Mutations in a nanobody modelled against a Streptomyces DUF7848 protein

A loop proline, covered by side chains from all three CDRs of the starting nanobody, marked the binding site on the target, a DUF7848 domain-containing protein from Streptomyces. Every structure and change in binding described here was predicted by computer, not measured.

Target sequence: MSVRSRMQFVHWSLSIDPDDGTPAYEAACTTCDATSGPSADKRTPELWCLRHAGRTGHTGFRATITTLFRAAPLEGPRPP

Starting nanobody: QVQLVESGGGLVQPRGSLRLSCAASGFTSGISVVSWYRQAPGKEREMVSTIFIGNGTTNYSDSVKGRFTISRDNAKNTVYLHMNSLKPEDTAVYYCNAVWRGTTPWGQGTQVTVSS

Structure prediction before any mutation:
């Protein structure tokens, strides 16, 4: 007995882009407009914050992490 | 491997203008953000401006807002820093860097000197 069914064969996955998805880490002082600038290494802005606090006495910081996502269709659904 | 090369520095009078270039070569796929920094003698390197390649978002330090503009030429893999209304305080070596595939490569720097 064959049964014709209507199926959506496309489901989406979302992933961090393996070529371009490296996070960019940045810190900014909330007292002044100074920033560390973006870095691939999260420790770089953390060290920048400590140096900035030592130099200025400013102690509040905002961290920003920027990544790229890539959506891709999956192969069709797996049969049960 | 990606390589970044800065150019366009030089000697300029106060209130003058310069355009710096950060040219990327080699395997340039994967650059997510390009930034300009500067370092004057005896001072720490400081961020000047940033451009995110994916959405074009730009940021500037307070010291350069309204005077400097960062832009990108997609066809040439080049990011520019347009510097206007230059002051002696802008004298520094200007560096670009990028976030690229889990690393942060830097250029060699270009000297900008604003005469006093």
């Amino acid at each position: 007995m064959s049964v014709r069914s209507r199926m959506q064969f496309v489901h989406w996955s979302l992933s961090i882009d393996p070529d371009d998805g490296t996070p960019a880490y940045e810190a900014a002082c909330t007292t002044c407009d100074a920033t560390s600038g973006p870095s691939a290494d999260k420790r770089t802005p953390e060290l920048w914050c400590l140096r900035h606090a030592g130099r200025t006495g400013h102690t509040g910081f905002r961290a920003t992490i920027t990544t790229l996502f890539r959506a891709a269709p999956l192969e069709g659904p797996r049969p049960p | 491997q990606v390589q970044l090369v800065e150019s366009g520095g030089g000697l300029v009078q106060p209130r003058g203008s310069l355009r710096l270039s950060c040219a990327a070569s080699g395997f340039t796929s994967g650059i997510s953000v390009v930034s300009w920094y500067r370092q004057a003698p005896g001072k720490e390197r400081e961020m000047v401006s940033t451009i995110f390649i994916g959405n074009g978002t730009t940021n500037y330090s307070d010291s350069v807002k309204g005077r400097f503009t960062i832009s990108r030429d997609n066809a040439k893999n080049t990011v520019y820093l347009h510097m206007n209304s230059l002051k002696p305080e802008d004298t520094a070596v200007y560096y670009c860097n990028a976030v690229w595939r889990g690393t942060t490569p830097w250029g060699q720097g270009t000297q900008v000197t604003v005469s006093s």

Numbering ran sequentially along each chain, rather than by an antibody scheme. The proline, target P38, lay against binder V33, T50 and V99. In CDR3, R101 formed a salt bridge with target D19, the G102 backbone hydrogen bonded to target T22, and T104 bonded to the backbone of target A40. Framework residues touched target T35 to G37, and binder E44 paired with target R55. Each round mutated the best binder so far, called the reference, and was compared with it.

Round 1 introduced S32N and V33W in CDR1, and predicted binding went up. Binder S32 had only grazed target D20 and T22, whereas asparagine hydrogen bonded to D20. Valine had touched only target P38, while the broad tryptophan ring also covered A24 and T66, although binder T50 and F52 lost their contacts with target P38 and T66. Either mutation could have supplied the gain, and both entered the reference.

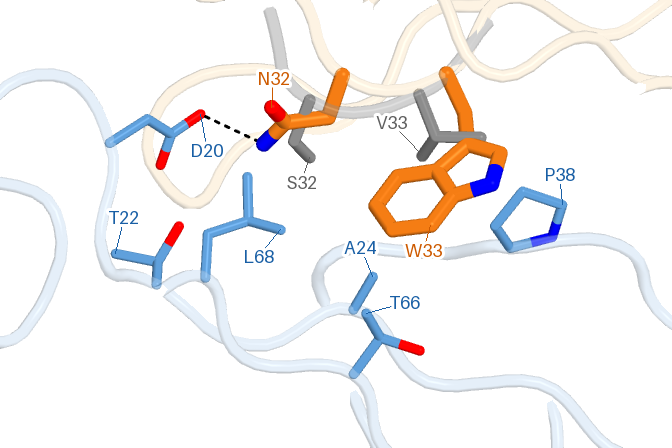
S32N and V33W near target D20, A24, P38 and T66, with old side chains gray, new ones orange and target residues blue. These views use one predicted model apiece and draw its polar contacts as dashes; the discussion ignores those that don't recur across predictions.

In round 2, with G30R in CDR1 and G102N in CDR3, the modelled interaction suffered. Arginine replaced a faint contact with target D20 by a salt bridge to D19, but also approached the like charge of target R70. Asparagine rested against target T22 without glycine's backbone hydrogen bond, and binder R101 lost its bonds to target D19 and D20. Those losses may have outweighed the new ion pair. Neither mutation was kept.

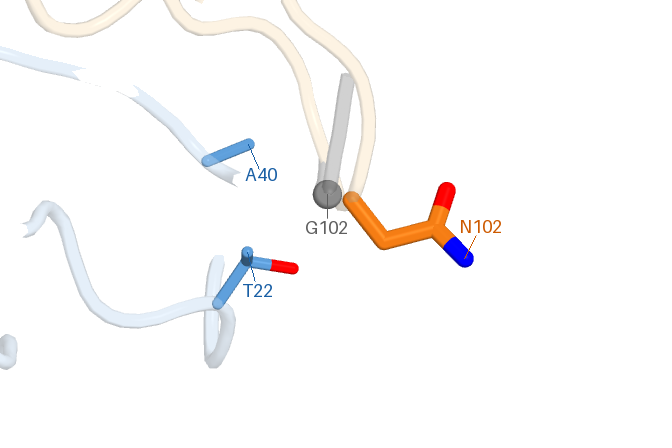
G102N with target T22 and A40.

The predicted outcome of round 3, W33V in CDR1 with N55D in CDR2, was essentially no change. Valine kept target P38 but gave up A24 and T66, while binder T50 and F52 recovered their earlier contacts, perhaps compensating. Binder N32 traded target D20 for the T66 backbone, and binder R101 lost two hydrogen bonds. Binder position 55 made no lasting contact in either form. The reference was retained.

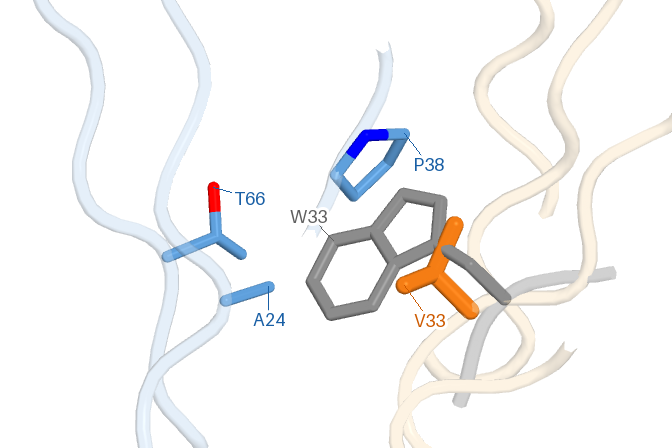
W33V with target A24, P38 and T66.

Round 4 combined F52Y in CDR2 with T104K in CDR3, a large predicted setback. Phenylalanine had lain against target L68, and threonine had bonded to the backbone of target A40. The variant could not be placed reliably, so its contacts were unknown. A long, charged lysine may have been a poor substitute for a short hydroxyl side chain, but the two effects could not be separated. Both mutations were discarded.

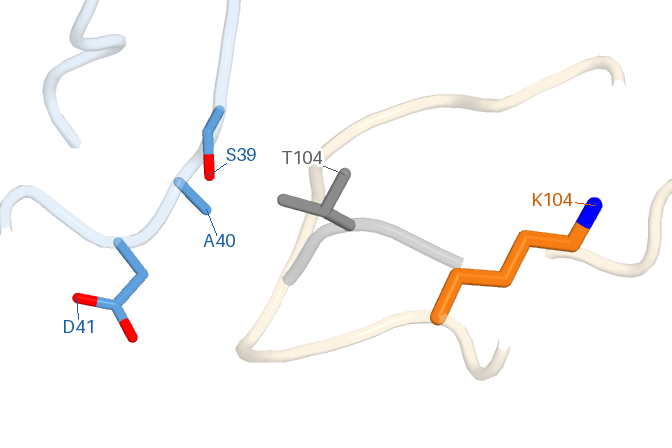
T104K near target S39, A40 and D41, with the variant overlaid on the reference pose.

In round 5, I53K in CDR2 strengthened predicted binding. Neither side chain touched the target consistently, so direct contacts did not explain the gain. Elsewhere, binder T50 returned to target P38, binder K65 formed a salt bridge with target D33, and binder N32 moved its hydrogen bond to the backbone of target D20. Added positive charge may have suited this acidic site, or the loop may have settled differently. K53 was carried forward.

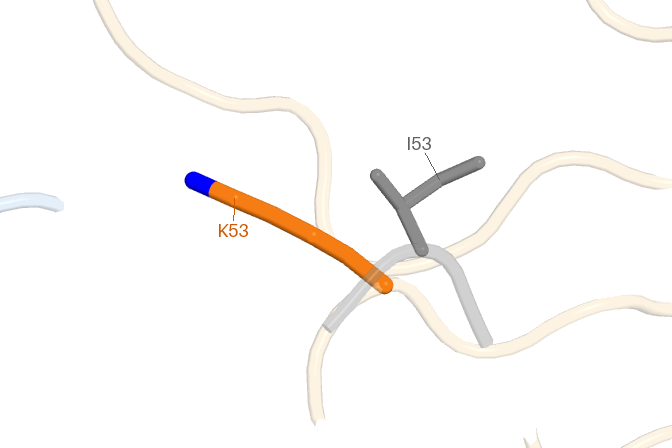
I53K, with no target residue near enough to be drawn.

Under N32Q in round 6, predicted affinity moved downward. Both CDR1 amides touched target L68, but the longer glutamine bonded to the backbone of target T22 instead of D20. Neighbouring binder W33 lost target A24 and T66, and binder R101 no longer rested on target D20. One extra methylene apparently disturbed the surrounding fit, and N32 stayed.

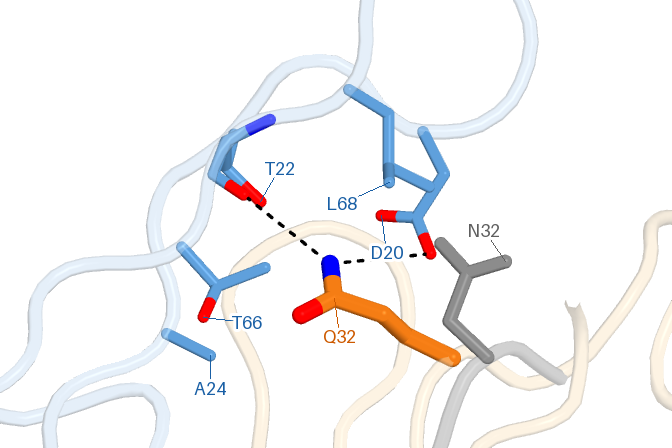
N32Q with target D20, T22 and L68.

Round 7 placed W100Y and T104N in CDR3, and computed binding went down. Either aromatic at binder position 100 merely brushed target D20. Asparagine preserved threonine's bond to the backbone of target A40, added one to target S39 and lay against both. These richer contacts did not account for the loss, which might instead have arisen within the binder loop. The pair was rejected.

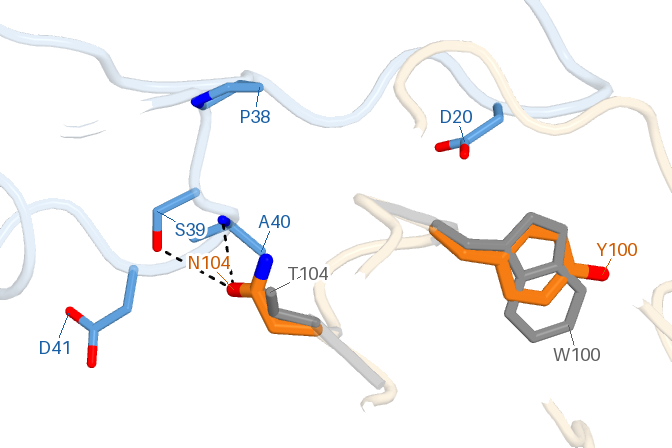
W100Y and T104N with target D20, S39 and A40.

With F52Y alone in round 8, the predicted interaction suffered. The CDR2 ring touched target L68 with or without its hydroxyl, leaving no clear explanation in the contacts, although an unpaired polar group beside leucine could have been costly. F52Y had therefore probably contributed to the loss in round 4. Phenylalanine was retained.

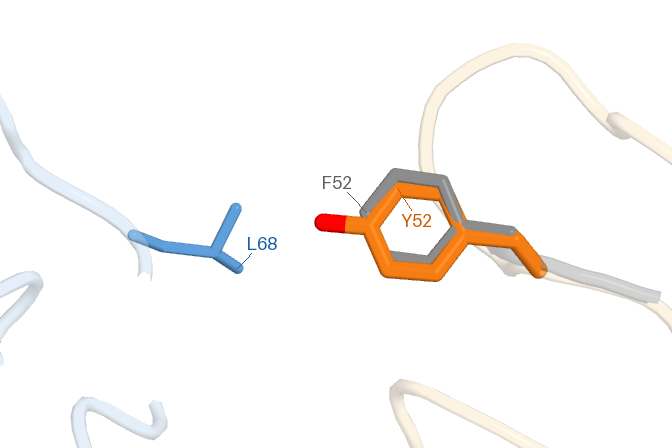
F52Y beside target L68.

The outcome of round 9, V99I and G102V in CDR3, was a large predicted loss. Binder V99 had fitted against target P38, S39 and A40, and the G102 backbone had bonded to target T22. No dependable binding geometry emerged for the variant. Both mutations added bulk at close contacts, and valine also restricts backbone angles that glycine allows, so either could have been responsible. Neither was adopted.

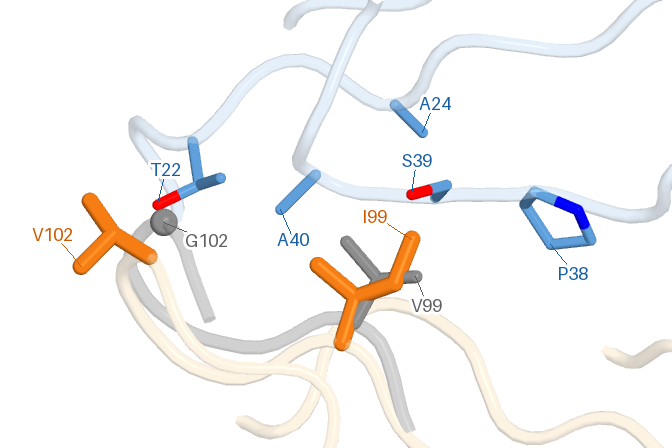
V99I and G102V with target T22, P38, S39 and A40.

Round 10 paired W33V in CDR1 with W100Y in CDR3, a severe setback in the prediction. Valine again held only target P38, and the slight contact of binder position 100 shifted from target D20 to T22. Binder F52 exchanged target L68 for T66, while binder N32 and R101 lost bonds to the backbone of target D20 and D19. W33V had been tolerated in round 3, so W100Y, the combination or the newer reference may have made the difference. Both tryptophans stayed.

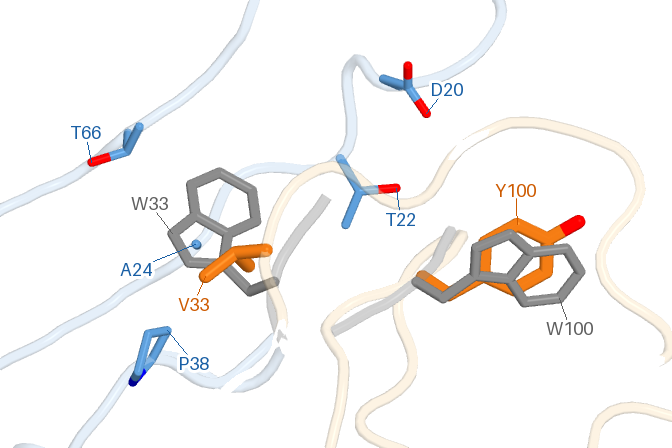
W33V and W100Y with target D20, T22, A24, P38 and T66.

In round 11, G102Q weakened predicted binding. The CDR3 backbone still bonded to target T22, and binder R101 gained a backbone bond there but stopped resting against target D20. This single mutation suggested that glycine's small size or flexibility mattered beyond its hydrogen bond, consistent with the earlier asparagine and valine variants. G102 was retained.

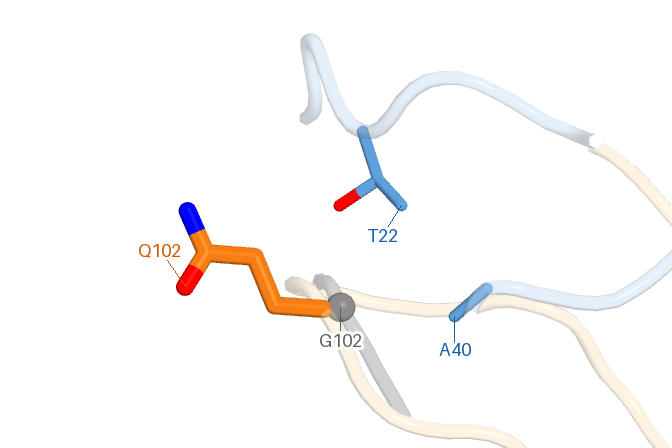
G102Q with target T22 and A40.

Under T50L and N59Q, both in CDR2, predicted affinity dropped sharply in round 12. Threonine had sat against target P38, while asparagine had only skimmed target E26 and T35. The variant's placement was too uncertain to interpret. Leucine may have crowded the proline, but glutamine's share was unknown, and the reference stood.

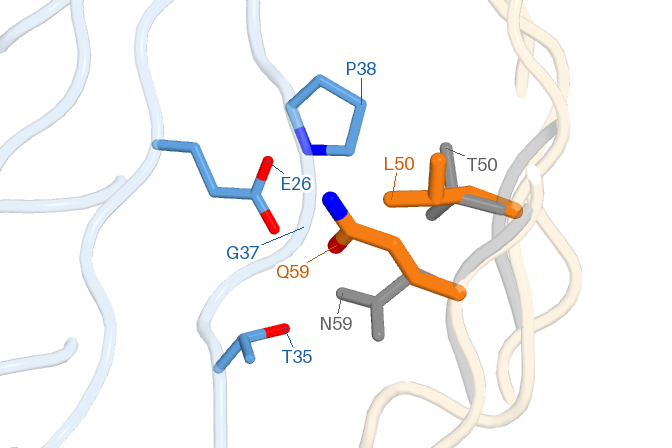
T50L and N59Q near target E26, T35 and P38, with the variant overlaid on the reference pose.

Round 13 introduced T50H in CDR2 and G102Y in CDR3, and modelled binding went down steeply. Histidine maintained contact with target P38 and added a hydrogen bond to target E26. Tyrosine lay across target T22 and P23, but glycine's backbone bond disappeared, as did the bonds from binder R101 to target D19 and D20. The pattern resembled round 2 and pointed toward a displaced CDR3, without clearing histidine. Both were dropped.

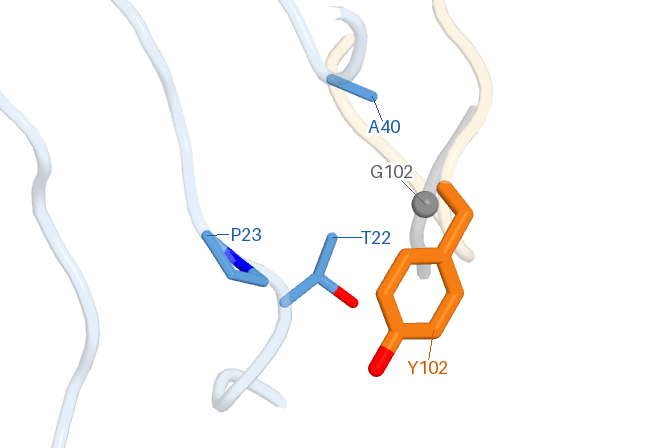
G102Y with target T22, P23 and A40.

With F52L in CDR2 and R101S in CDR3, the computed interaction suffered greatly in round 14. Leucine still touched target L68, as phenylalanine had. Serine, however, only grazed target T22, whereas arginine had bonded to target D19 and D20 and rested against the latter. Binder K65 also lost its salt bridge to target D33. Releasing the acidic loop seemed the likelier cause, though it was not tested alone. The reference was unchanged.

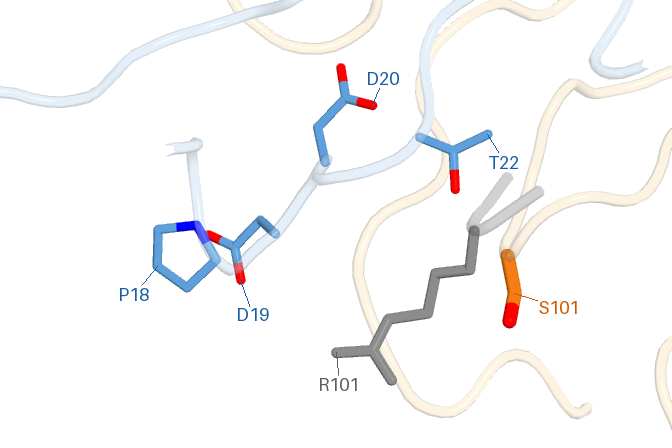
R101S with target D19, D20 and T22.

The predicted outcome of W33Y in round 15 was a loss. The smaller CDR1 ring covered target A24 and P38 but no longer reached T66, and binder N32 lost target L68. Unlike in round 3, binder F52 did not take over the T66 contact, which may explain why shrinking the side chain was costly here. Tryptophan was kept.

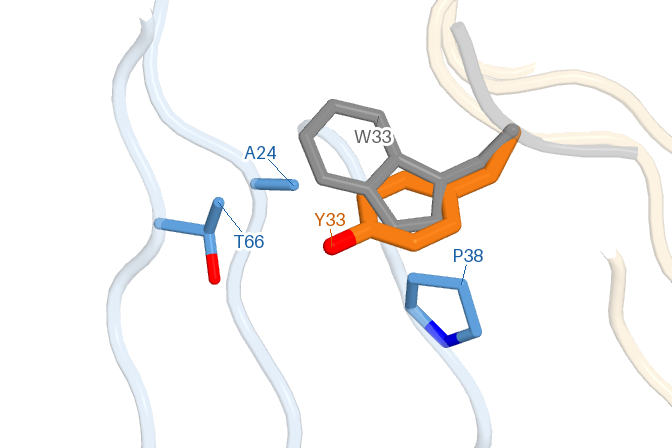
W33Y with target A24, P38 and T66.

Round 16, with S29N and S35N in CDR1, was likely a wash for predicted binding. Both serines had made marginal contacts. Binder N29 now bonded to the backbone of target D19, and binder N35 pressed against target P38. Binder N32 gained a bond to target D20 but left L68, and binder D62 and K65 lost target D33. Gains and losses may have cancelled, and neither mutation was carried forward.

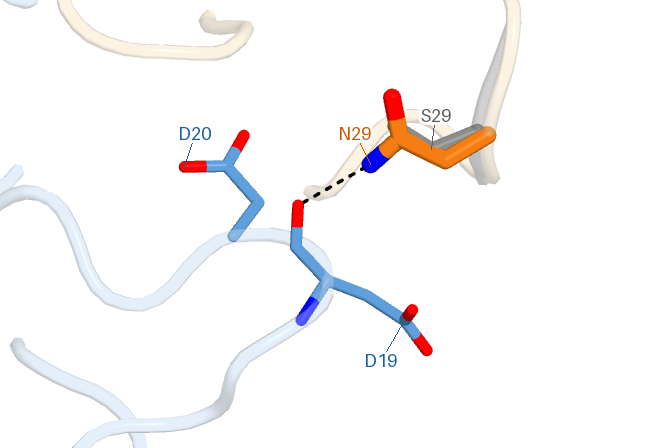
S29N with target D19 and D20.

In round 17, G30S in CDR1 and G54V in CDR2 strengthened predicted binding. Neither glycine had made a persistent contact in the reference. Serine hydrogen bonded to target D19 through both backbone and side chain, a hydroxyl being a natural partner for aspartate. Valine supplied a nonpolar contact with target L68, which binder N32 and F52 relinquished. Either or both could have helped, and the pair joined the reference.

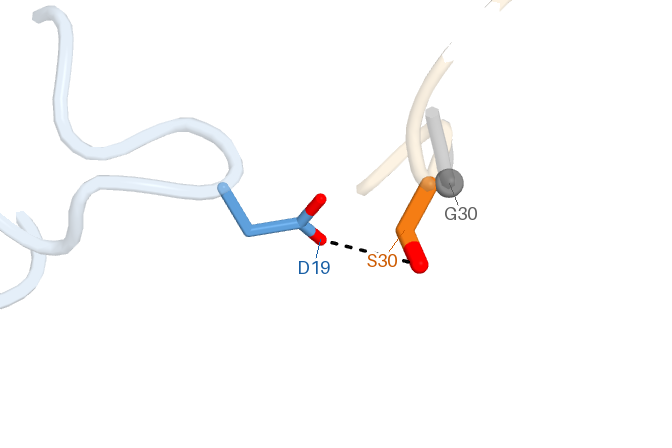
G30S with target D19.

Under R101L and T104L in round 18, predicted affinity fell sharply. These CDR3 residues had bonded to target D19 and D20 and to the backbone of target A40, respectively, and no trustworthy complex was obtained without them. Leucine side chains cannot form hydrogen bonds, which plausibly made them unsuitable at these polar contacts, although their separate effects were unresolved. Both were discarded.

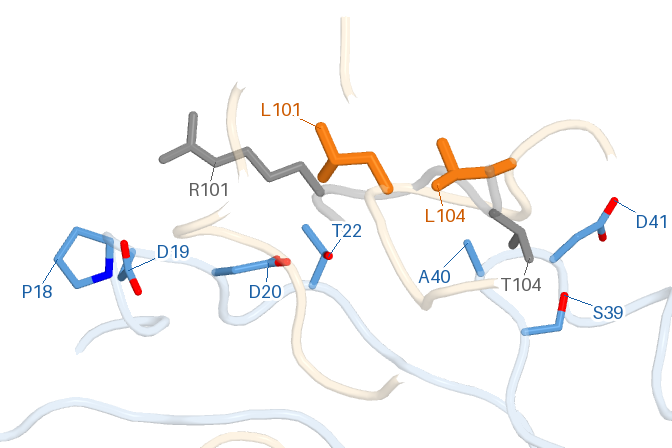
R101L and T104L near target D19, D20 and A40, with the variant overlaid on the reference pose.

The best design was the reference from round 17, carrying G30S, S32N, V33W, I53K and G54V. Its interface was modelled with confidence, and its predicted binding was far better than that of the starting nanobody.

Final nanobody: QVQLVESGGGLVQPRGSLRLSCAASGFTSSINWVSWYRQAPGKEREMVSTIFKVNGTTNYSDSVKGRFTISRDNAKNTVYLHMNSLKPEDTAVYYCNAVWRGTTPWGQGTQVTVSS

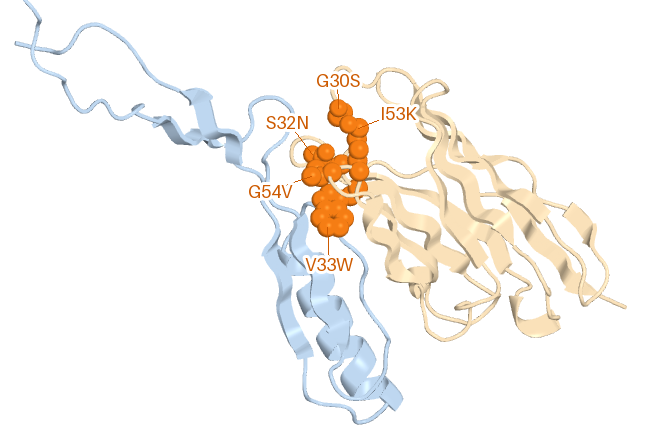
The final complex, with the target pale blue, the binder pale orange and side chains that differ from the start as orange spheres.

Overall, the predictions favored nonpolar cover around target P38 together with hydrogen bonds to the acidic loop at target D19 and D20. Binder W33, T50 and V99 covered the proline, and binder V54 met target L68. Binder S29, S30, N32 and R101 held the acidic loop, while the G102 backbone and the T104 side chain secured target T22 and A40. In the framework, binder Y37 and M47 met target T35 and S36, and binder E44 and K65 paired with target R55 and D33, though none of these was mutated.

On the binder, the predictions preferred tryptophan over tyrosine at 33, asparagine over glutamine at 32, phenylalanine over tyrosine at 52, lysine over isoleucine at 53 and glycine at 102, each supported by a single mutation. Paired mutations pointed less firmly to serine at 30, valine at 54, compact side chains at 50 and 99, tryptophan at 100, arginine at 101 and threonine at 104. The predictions argued against adding bulk beside target T22 or loosening the hold of CDR3 on the acidic loop, even in exchange for a new salt bridge or hydrogen bond elsewhere.